Reshaping a nanobody against RsbS

The target was RsbS, a negative regulator of sigma-B from Labilithrix luteola, and the sequence used may be one domain of it. The binder was a 120-residue nanobody, numbered sequentially along its chain. Every structure and binding outcome here was computed, and none was measured.

Target: MDKNAVRKIGQMLLVVVPPDLTDSDIIELRREAVKSARKYASTWVLLDFSEVQICDSYFGRFIHSMSQMAQLVGAEAIVCGLSDAVVETLVDMGLWLEGVRVTLDVDSALALTTKAKK

Starting nanobody: EVQLVESGGGLVQAGGSLRLSCAASGFISSILATTWYRQAPGKEREWVAAIYKGGRTKYADSVKGRFTISRDNSKNTVYLQMNSLKPEDTAVYYCNVLAVDREMYGRNYWGQGTQVTVSS

Backbone model:
């Protein structure tokens, strides 16, 4: 796992999802995200899928796991950068994004967090 | 509020054709996929066909070559053209829309269904 995968941007924690996500990567990435979100008091966790070309059931479960984690630390997850192919795969597997915010890219997520600030 | 309304069902003889429509009303930020399902009495709901945001389509093996899914973005409507209908196609047909709502949340919408009956 890239040690720069989790970065702070204001009140947002950016999580760059690696293209080849393994079970161990999921565990480590989630642990680092929790640690960082608490450290920075982040109110948003952005999952950036722009580098993901192919997905499987691990990615769908990862999205929901990260959304649950964000909720537990007082933050909200946002998913961005999903390609059409990844969306099709998630739909086909029944692993869709019910109740998770979805934006086109990082810039759109930043705009959303500014507008939706509570 | 978003509403989906299916139409176009009815009674048709085997070998005939029907065109189902799934019309969405209300505000949807974007549609990621529209899927048709069907459910015959006493059976589980069965996936039939899907059309995705990019225009790609997929079909269940049981309907390939006979059914065609298409989309008219100007009318916010998805169609299922069903040709060479068989008695086995008799079911209530439901549309499902996976979308992103006004607040950018992923949402899963269902219609109420339209009955298709194919007589032998």
């Amino acid at each position: 796992m890239d040690k720069n995968a989790v970065r702070k941007i204001g009140q947002m924690l950016l999580v760059v999802v690696p293209p080849d996500l393994t079970d161990s990567d999921i565990i480590e990435l989630r642990r680092e995200a929790v640690k960082s979100a608490r450290k920075y008091a982040s109110t948003w966790v952005l999952l950036d899928f722009s580098e993901v070309q192919i997905c499987d059931s691990y990615f769908g479960r990862f999205i929901h796991s990260m959304s649950q984690m964000a909720q537990l630390v007082g933050a909200e997850a946002i998913v961005c950068g999903l390609s059409d192919a990844v969306v099709e795969t998630l739909v086909d597997m029944g692993l869709w994004l019910e109740g998770v915010r979805v934006t086109l890219d990082v810039d759109s997520a930043l705009a959303l967090t500014t507008k939706a600030k509570k | 509020e978003v509403q989906l309304v299916e139409s176009g069902g009815g009674l048709v003889q085997a070998g005939g054709s029907l065109r189902l429509s799934c019309a969405a009303s209300g505000f949807i930020s974007s549609i990621l996929a529209t899927t048709w399902y069907r459910q015959a009495p006493g059976k589980e709901r069965e996936w039939v066909a899907a059309i995705y945001k990019g225009g790609r389509t997929k079909y269940a093996d049981s309907v390939k070559g006979r059914f065609t899914i298409s989309r008219d973005n100007s009318k916010n409507t998805v169609y299922l053209q069903m040709n060479s209908l068989k008695p086995e196609d008799t079911a209530v047909y439901y549309c499902n829309v996976l979308a992103v709502d006004r607040e950018m949340y992923g949402r899963n919408y269902w219609g109420q269904g339209t009955q298709v009956t194919v007589s032998s």

The starting site had two parts. The nanobody's CDR1 and CDR2 faced a target helix bearing the hydrophobic V91 and the acidic E88 and D92. CDR3 ran along the target's loop from W96 to V102, hydrogen bonding to its backbone and reaching E76 and L112 nearby. Each mutant was built on the running best and compared with it.

1. The model said Y105L and N108T, both in CDR3, left the interface about as strong as before. Leucine kept the tyrosine's packing against the target's G99, V100 and R101 but, lacking a hydroxyl, lost the hydrogen bonds to E76 and R101. Threonine kept a backbone hydrogen bond to the target's E98 while giving up contact with W96. Those contacts seemed dispensable here, and the starting design remained the running best.

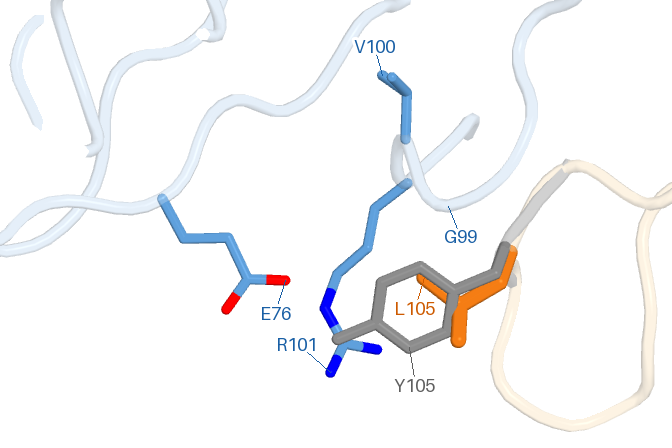
Y105L beside the target's E76, G99, V100 and R101, with the old side chain gray, the new one orange and target residues blue. Only one of the repeated predictions is pictured each time, with dashes for its possible hydrogen bonds; the text follows the consensus of the predictions, so the two can differ.

2. Against the target, the R56T, G106A mutant was predicted to perform far better than the running best. In CDR2, R56 had formed a salt bridge with the target's E88; the shorter threonine instead packed and hydrogen bonded against D84. The binder's G54 also bonded to D84, and Y52 moved from the target's V91 and D92 toward D84 and V87. In CDR3, alanine added packing on the target's L97, although the glycine's backbone bonds to G99 and V100 dropped out. A closer fit of either loop could explain the gain. Both mutations were carried forward.

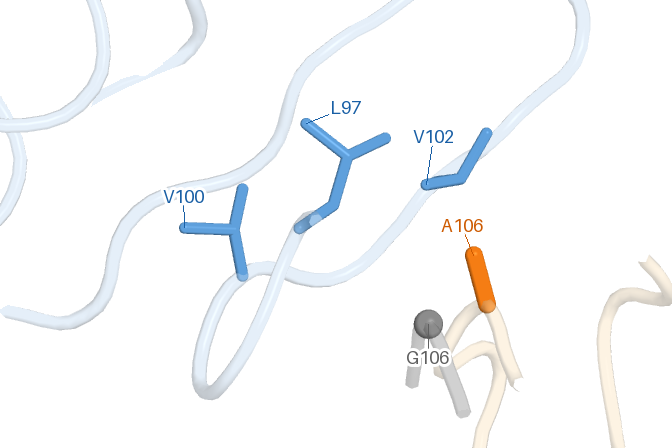
G106A with the target's L97, V100 and V102.

3. G55R and Y105K made predicted binding weaker. In CDR2, arginine merely kept the backbone bond that glycine had made to the target's D84. In CDR3, lysine lost the tyrosine's packing on the target's V100 and brought a positive charge close to R101. That repulsion may have outweighed new bonds from the binder's R107 and N108 to the target's E98.

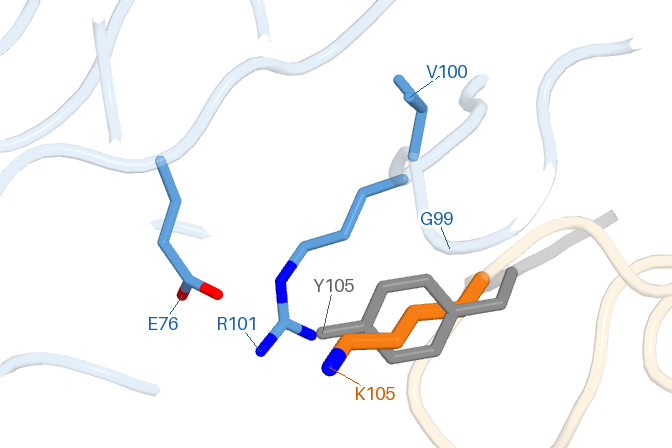
Y105K with the target's E76, G99, V100 and R101.

4. For the A33S, Y52R, N108Y mutant, predicted binding deteriorated. Serine in CDR1 gained contact with the target's V91, and tyrosine in CDR3 packed on E98 as well as W96. In CDR2, R52 formed a salt bridge with the target's D92 but lost the ring's packing on D84 and V87. The backbone bonds from binder residues 54 to 56 to D84 also vanished, a loss that new salt bridges apparently did not repay.

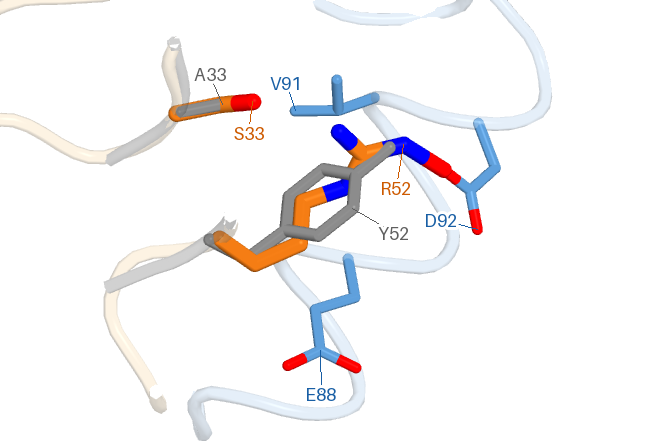
Y52R and A33S with the target's E88, V91 and D92, the old binder laid onto the new pose.

5. The model said G55R, T56K and E103Y greatly weakened the interface. Both CDR2 positions lost their hold on the target's D84: R55 found no lasting partner, and K56 paired with E88, as the original arginine had. In CDR3, tyrosine only grazed the target's R101, to which E103 had made a backbone bond. A long, basic residue at 56 may fit poorly despite its favorable charge, though it was not tested alone.

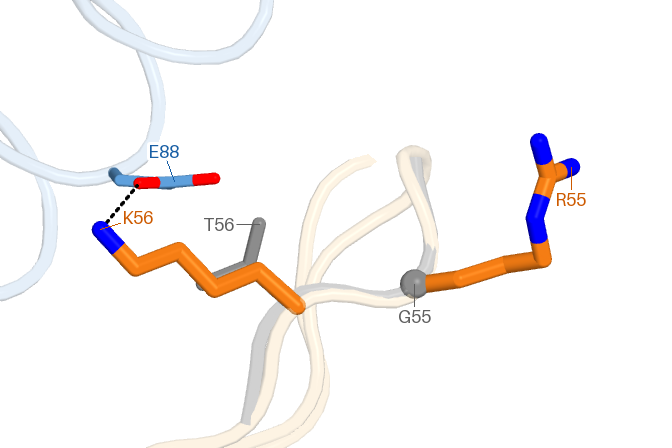
T56K and G55R with the target's E88, the old binder laid onto the new pose.

6. Against the target, the G54R, M104K, Y105F mutant was expected to perform worse than the running best. R54 in CDR2 gained a salt bridge to the target's E88, but the backbone bonds from binder positions 54 and 55 to D84 were lost. In CDR3, lysine kept the methionine's backbone pairing with the target's V102 and its contact with L112, while losing R101 and T103. Phenylalanine no longer packed on the target's V100. The thinner CDR3 packing may have contributed.

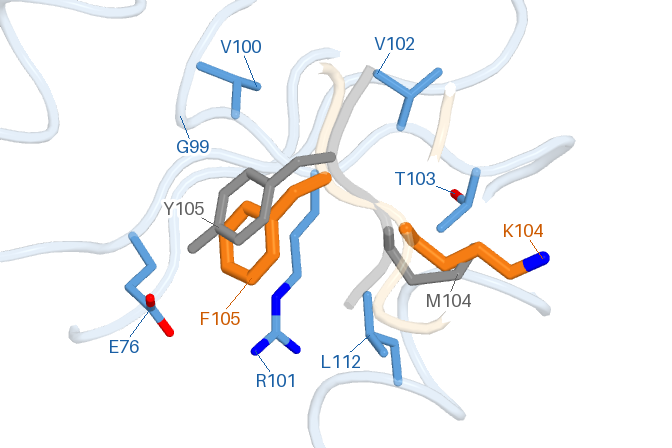
M104K and Y105F with the target's E76, R101, V102, T103 and L112.

7. L32I, K58F and M104R made predicted binding much weaker. The model could not place this mutant reliably, so its contacts offered no explanation. Previously, L32 in CDR1 had only brushed the target, K58 in CDR2 had formed a salt bridge with the target's E88, and M104 in CDR3 had packed on R101, T103 and L112. Removing that bridge and putting a positive charge near R101 were both plausible costs.

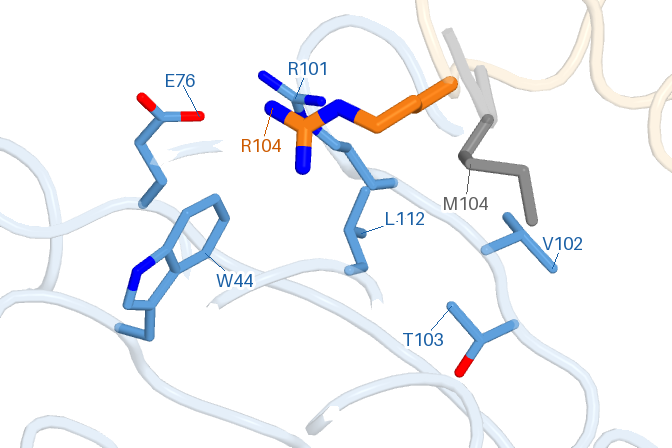
M104R with the target's R101, V102, T103 and L112, the mutant laid onto the earlier design's pose.

8. For the K58H, V100W, N108F mutant, predicted binding deteriorated sharply. Histidine in CDR2 exchanged the salt bridge to the target's E88 for a hydrogen bond to D92. In CDR3, tryptophan extended the valine's contact with the target's V102 to T103 and L104, while phenylalanine stayed on W96. The whole pose shifted, and the binder's Y52 and G54 left the target's D84. The added bulk may have displaced the nanobody.

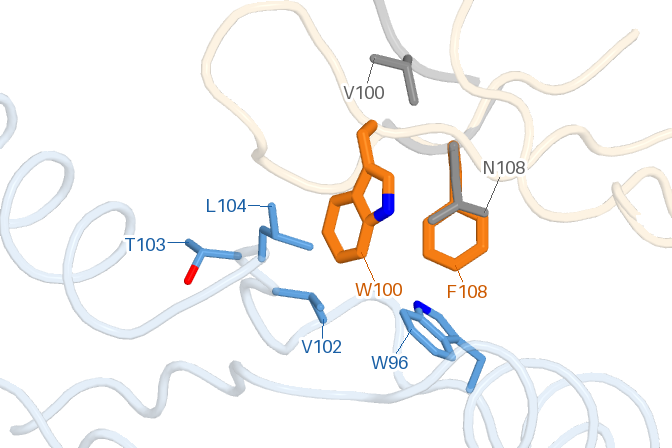
V100W and N108F with the target's W96, V102, T103 and L104, the old binder laid onto the new pose.

9. The model said K58H and Y105N weakened the interface. Histidine, usually uncharged, reduced the CDR2 salt bridge with the target's E88 to a hydrogen bond. The small, polar asparagine hardly reached the target's V100 and R101, where tyrosine had packed, and the neighboring binder residue M104 lost contact with T103. Either the lost charge or the lost packing could account for the result.

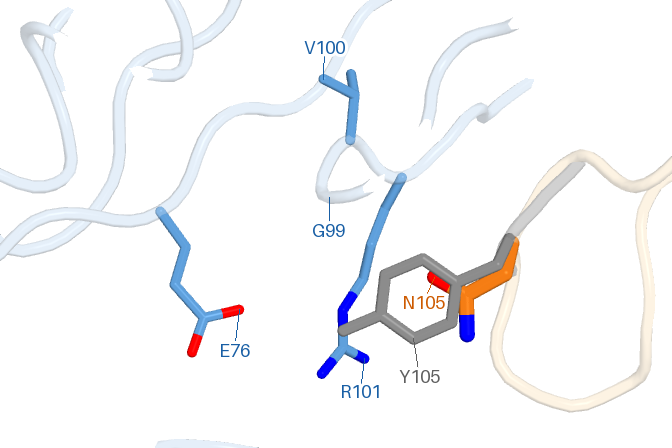
Y105N with the target's E76, G99, V100 and R101.

10. Against the target, the K53R, L98K, M104Y mutant was predicted to perform better than the running best. In CDR2, K53 had scarcely reached the target, whereas arginine's branched, charged tip formed a salt bridge with D84 and hydrogen bonded to the backbone of L82 and S83. In CDR3, lysine packed on the target's V91 and W96, presumably through its hydrocarbon stem, where leucine had made only glancing contacts. Y104 kept the backbone pairing with the target's V102 and the packing on T103 and L112. The binder's Y52 moved back to V91, and G54 released D84. All three mutations were carried forward, their separate contributions unresolved.

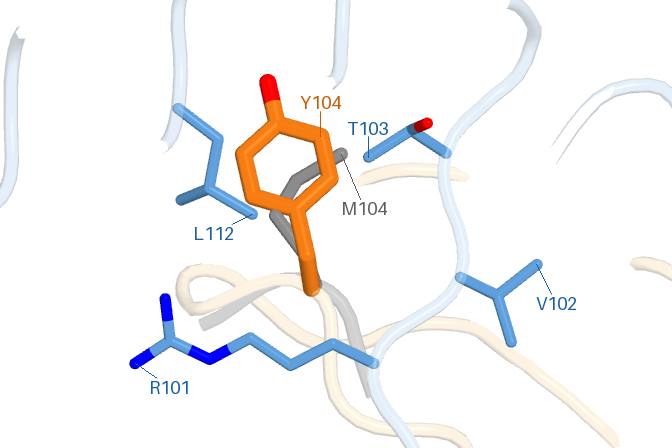
M104Y with the target's R101, V102, T103 and L112.

11. L32Y and N108T made predicted binding stronger. In CDR1, leucine had packed only on the target's W96, while the larger tyrosine spanned the hydrophobic V87, W96 and V102. In CDR3, threonine traded contact with W96 for backbone and side-chain hydrogen bonds to the target's E98. N108T had brought no net gain alongside Y105L, which hinted at a role for Y32 without isolating it. This mutant became the running best.

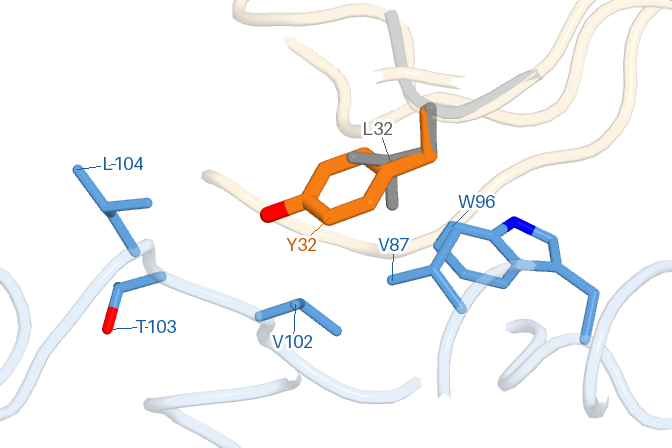
L32Y with the target's V87, W96 and V102.

12. For the Y52E, R107E mutant, predicted binding deteriorated greatly. In CDR2, Y52 had packed along the target's E88, V91 and D92 and hydrogen bonded to D92. Glutamate kept only the E88 contact and set a negative charge beside D92, a likely source of repulsion. E107 in CDR3 preserved the backbone bond to the target's W96, but the binder's T56 lost its hold on E88, and T108 lost its backbone bond to E98.

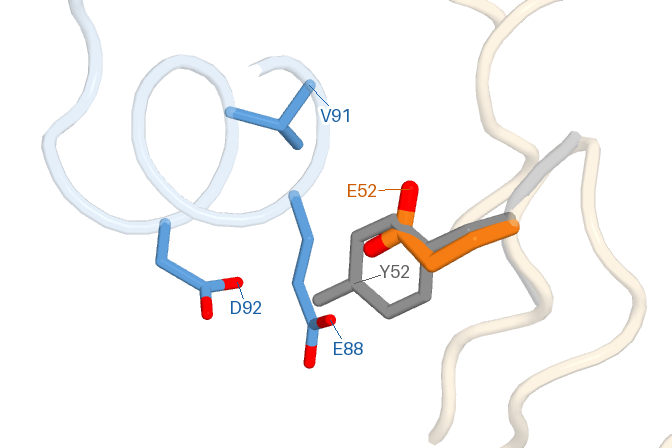
Y52E with the target's E88, V91 and D92.

13. The model said Y32L, R53K and T108N, all returns to starting residues, weakened the interface. Leucine in CDR1 no longer reached the target's V102. Lysine in CDR2 kept the salt bridge with D84 but lost the bond to the L82 backbone, suggesting that arginine offered more than charge. Asparagine in CDR3 lost the hydrogen bonds to the target's E98.

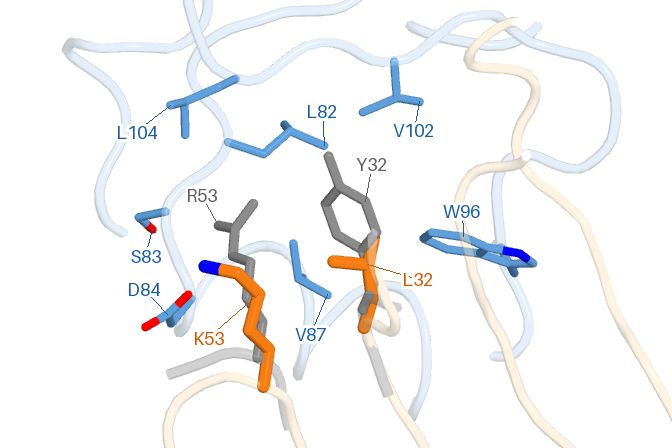
Y32L and R53K with the target's L82, D84, V87, W96 and V102.

14. Against the target, the Y32V, K98L, R107M mutant was expected to perform worse than the running best. Valine in CDR1, like leucine, touched the target's V87 and W96 but fell short of V102. In CDR3, L98 still packed on V91 and W96, and M107 kept the backbone bond to W96. The shorter reach at 32 was the visible loss, though removing positive charge near an acidic surface may also have mattered.

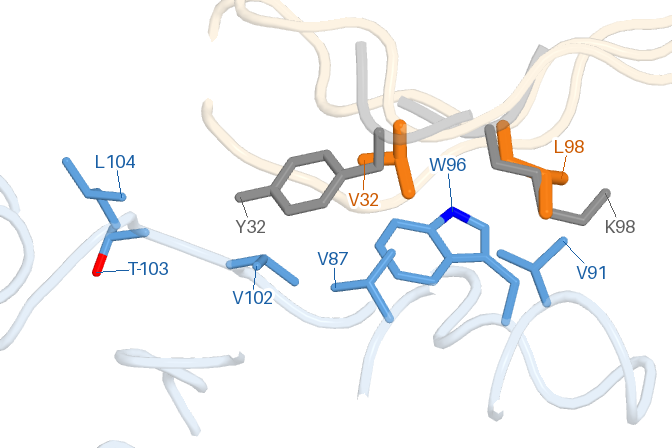
Y32V and K98L with the target's V87, V91, W96 and V102.

15. R53K and A106V made predicted binding weaker. Lysine in CDR2 held neither the target's D84 nor L82 this time. In CDR3, valine kept the backbone pairing with the target's G99 and V100, which alanine had by now recovered, and extended its packing from W96 and L97 to E98 and V102. Yet the binder's V100 lost the target's V102, and R107 lost its bond to W96. Valine may have crowded the loop, or the loss of R53 may have dominated.

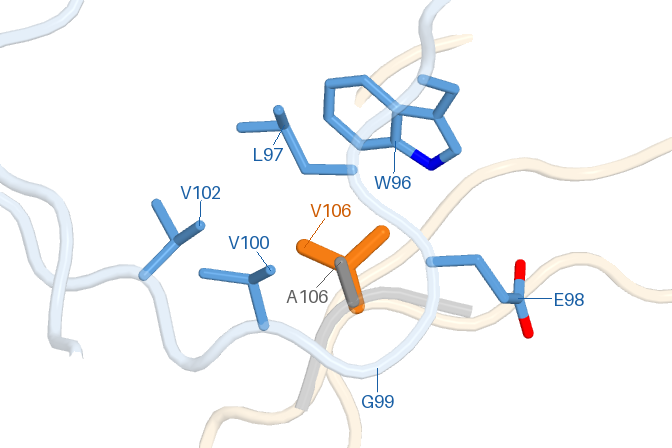
A106V with the target's W96, L97, E98, G99, V100 and V102.

16. For the T56R, K98L, E103D mutant, predicted binding deteriorated markedly. In CDR2, arginine replaced the threonine's hydrogen bond to the target's E88 with a salt bridge, while the binder's A33 and Y52 lost V91, and Y52 lost its bond to D92. In CDR3, L98 kept the lysine's packing, but aspartate lost the backbone bond to the target's R101. As with T56K, a long side chain at 56 may have unsettled CDR2, although both mutants also changed position 103.

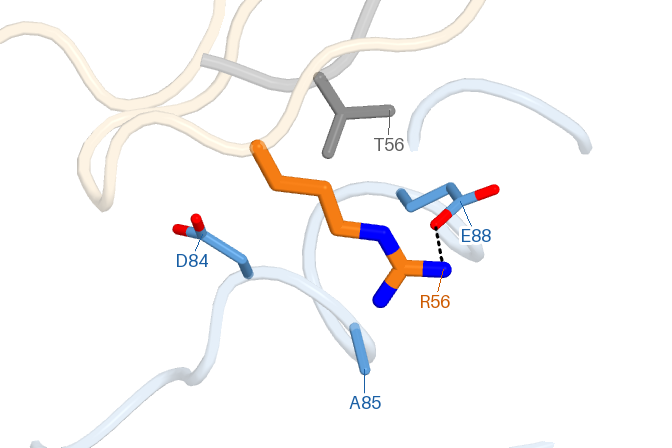
T56R with the target's D84, A85 and E88.

17. The model said A33Y, Y105D and A106W greatly weakened the interface. Tyrosine in CDR1 touched only the target's V91, as alanine had. In CDR3, aspartate gave up the hydrogen bonds to the target's E76 and R101 and scarcely met R101 despite their opposite charges. Tryptophan kept contact with L97 but lost W96 and the backbone pairing with G99 and V100, and the binder's E103 and R107 lost their backbone bonds too. The large ring probably pushed CDR3 off the target's loop.

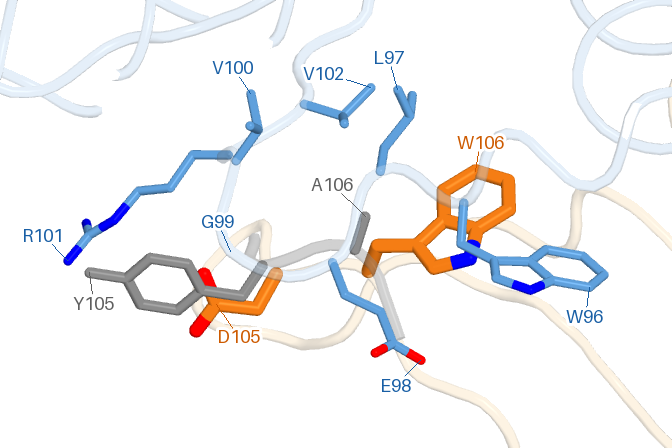
A106W and Y105D with the target's W96, L97, G99, V100 and R101.

The best design overall was mutant 11, carrying L32Y, K53R, R56T, L98K, M104Y, G106A and N108T. It was predicted to bind far better than the starting nanobody, with a confidently modelled interface.

Final nanobody: EVQLVESGGGLVQAGGSLRLSCAASGFISSIYATTWYRQAPGKEREWVAAIYRGGTTKYADSVKGRFTISRDNSKNTVYLQMNSLKPEDTAVYYCNVKAVDREYYARTYWGQGTQVTVSS

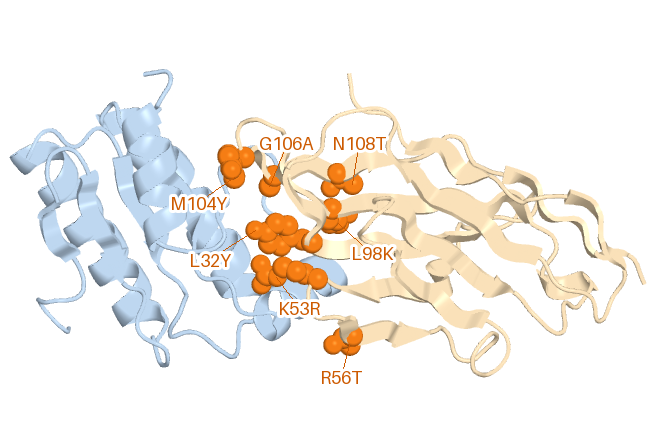
The whole final complex, with the target pale blue, the binder pale orange and side chains that differ from the start as orange spheres.

Since mutations always came in groups, the preferences at single positions were inferences. At the target's acidic helix, the predictions favored a CDR2 with arginine at 53 for D84 and the L82 backbone, a short threonine at 56 for E88, and lysine at 58 for E88 and D92. For the hydrophobic V87, V91 and W96, they favored tyrosines at binder positions 32 and 52, supported by A33 and the stem of K98.

Along the target's loop, the predictions favored a CDR3 lying close enough to pair backbones. That meant a small alanine at 106, an uncharged residue such as tyrosine at 104, and threonine at 108 to bond with the target's E98. At 105, tyrosine served well, and only the leucine mutant held level. The changes to avoid were charged residues at binder positions 52 and 105, basic ones at 54 to 56 and 104, loss of the lysine at 58, and tryptophan at 100 or 106. New salt bridges generally did not pay when close packing and backbone hydrogen bonds were lost with them.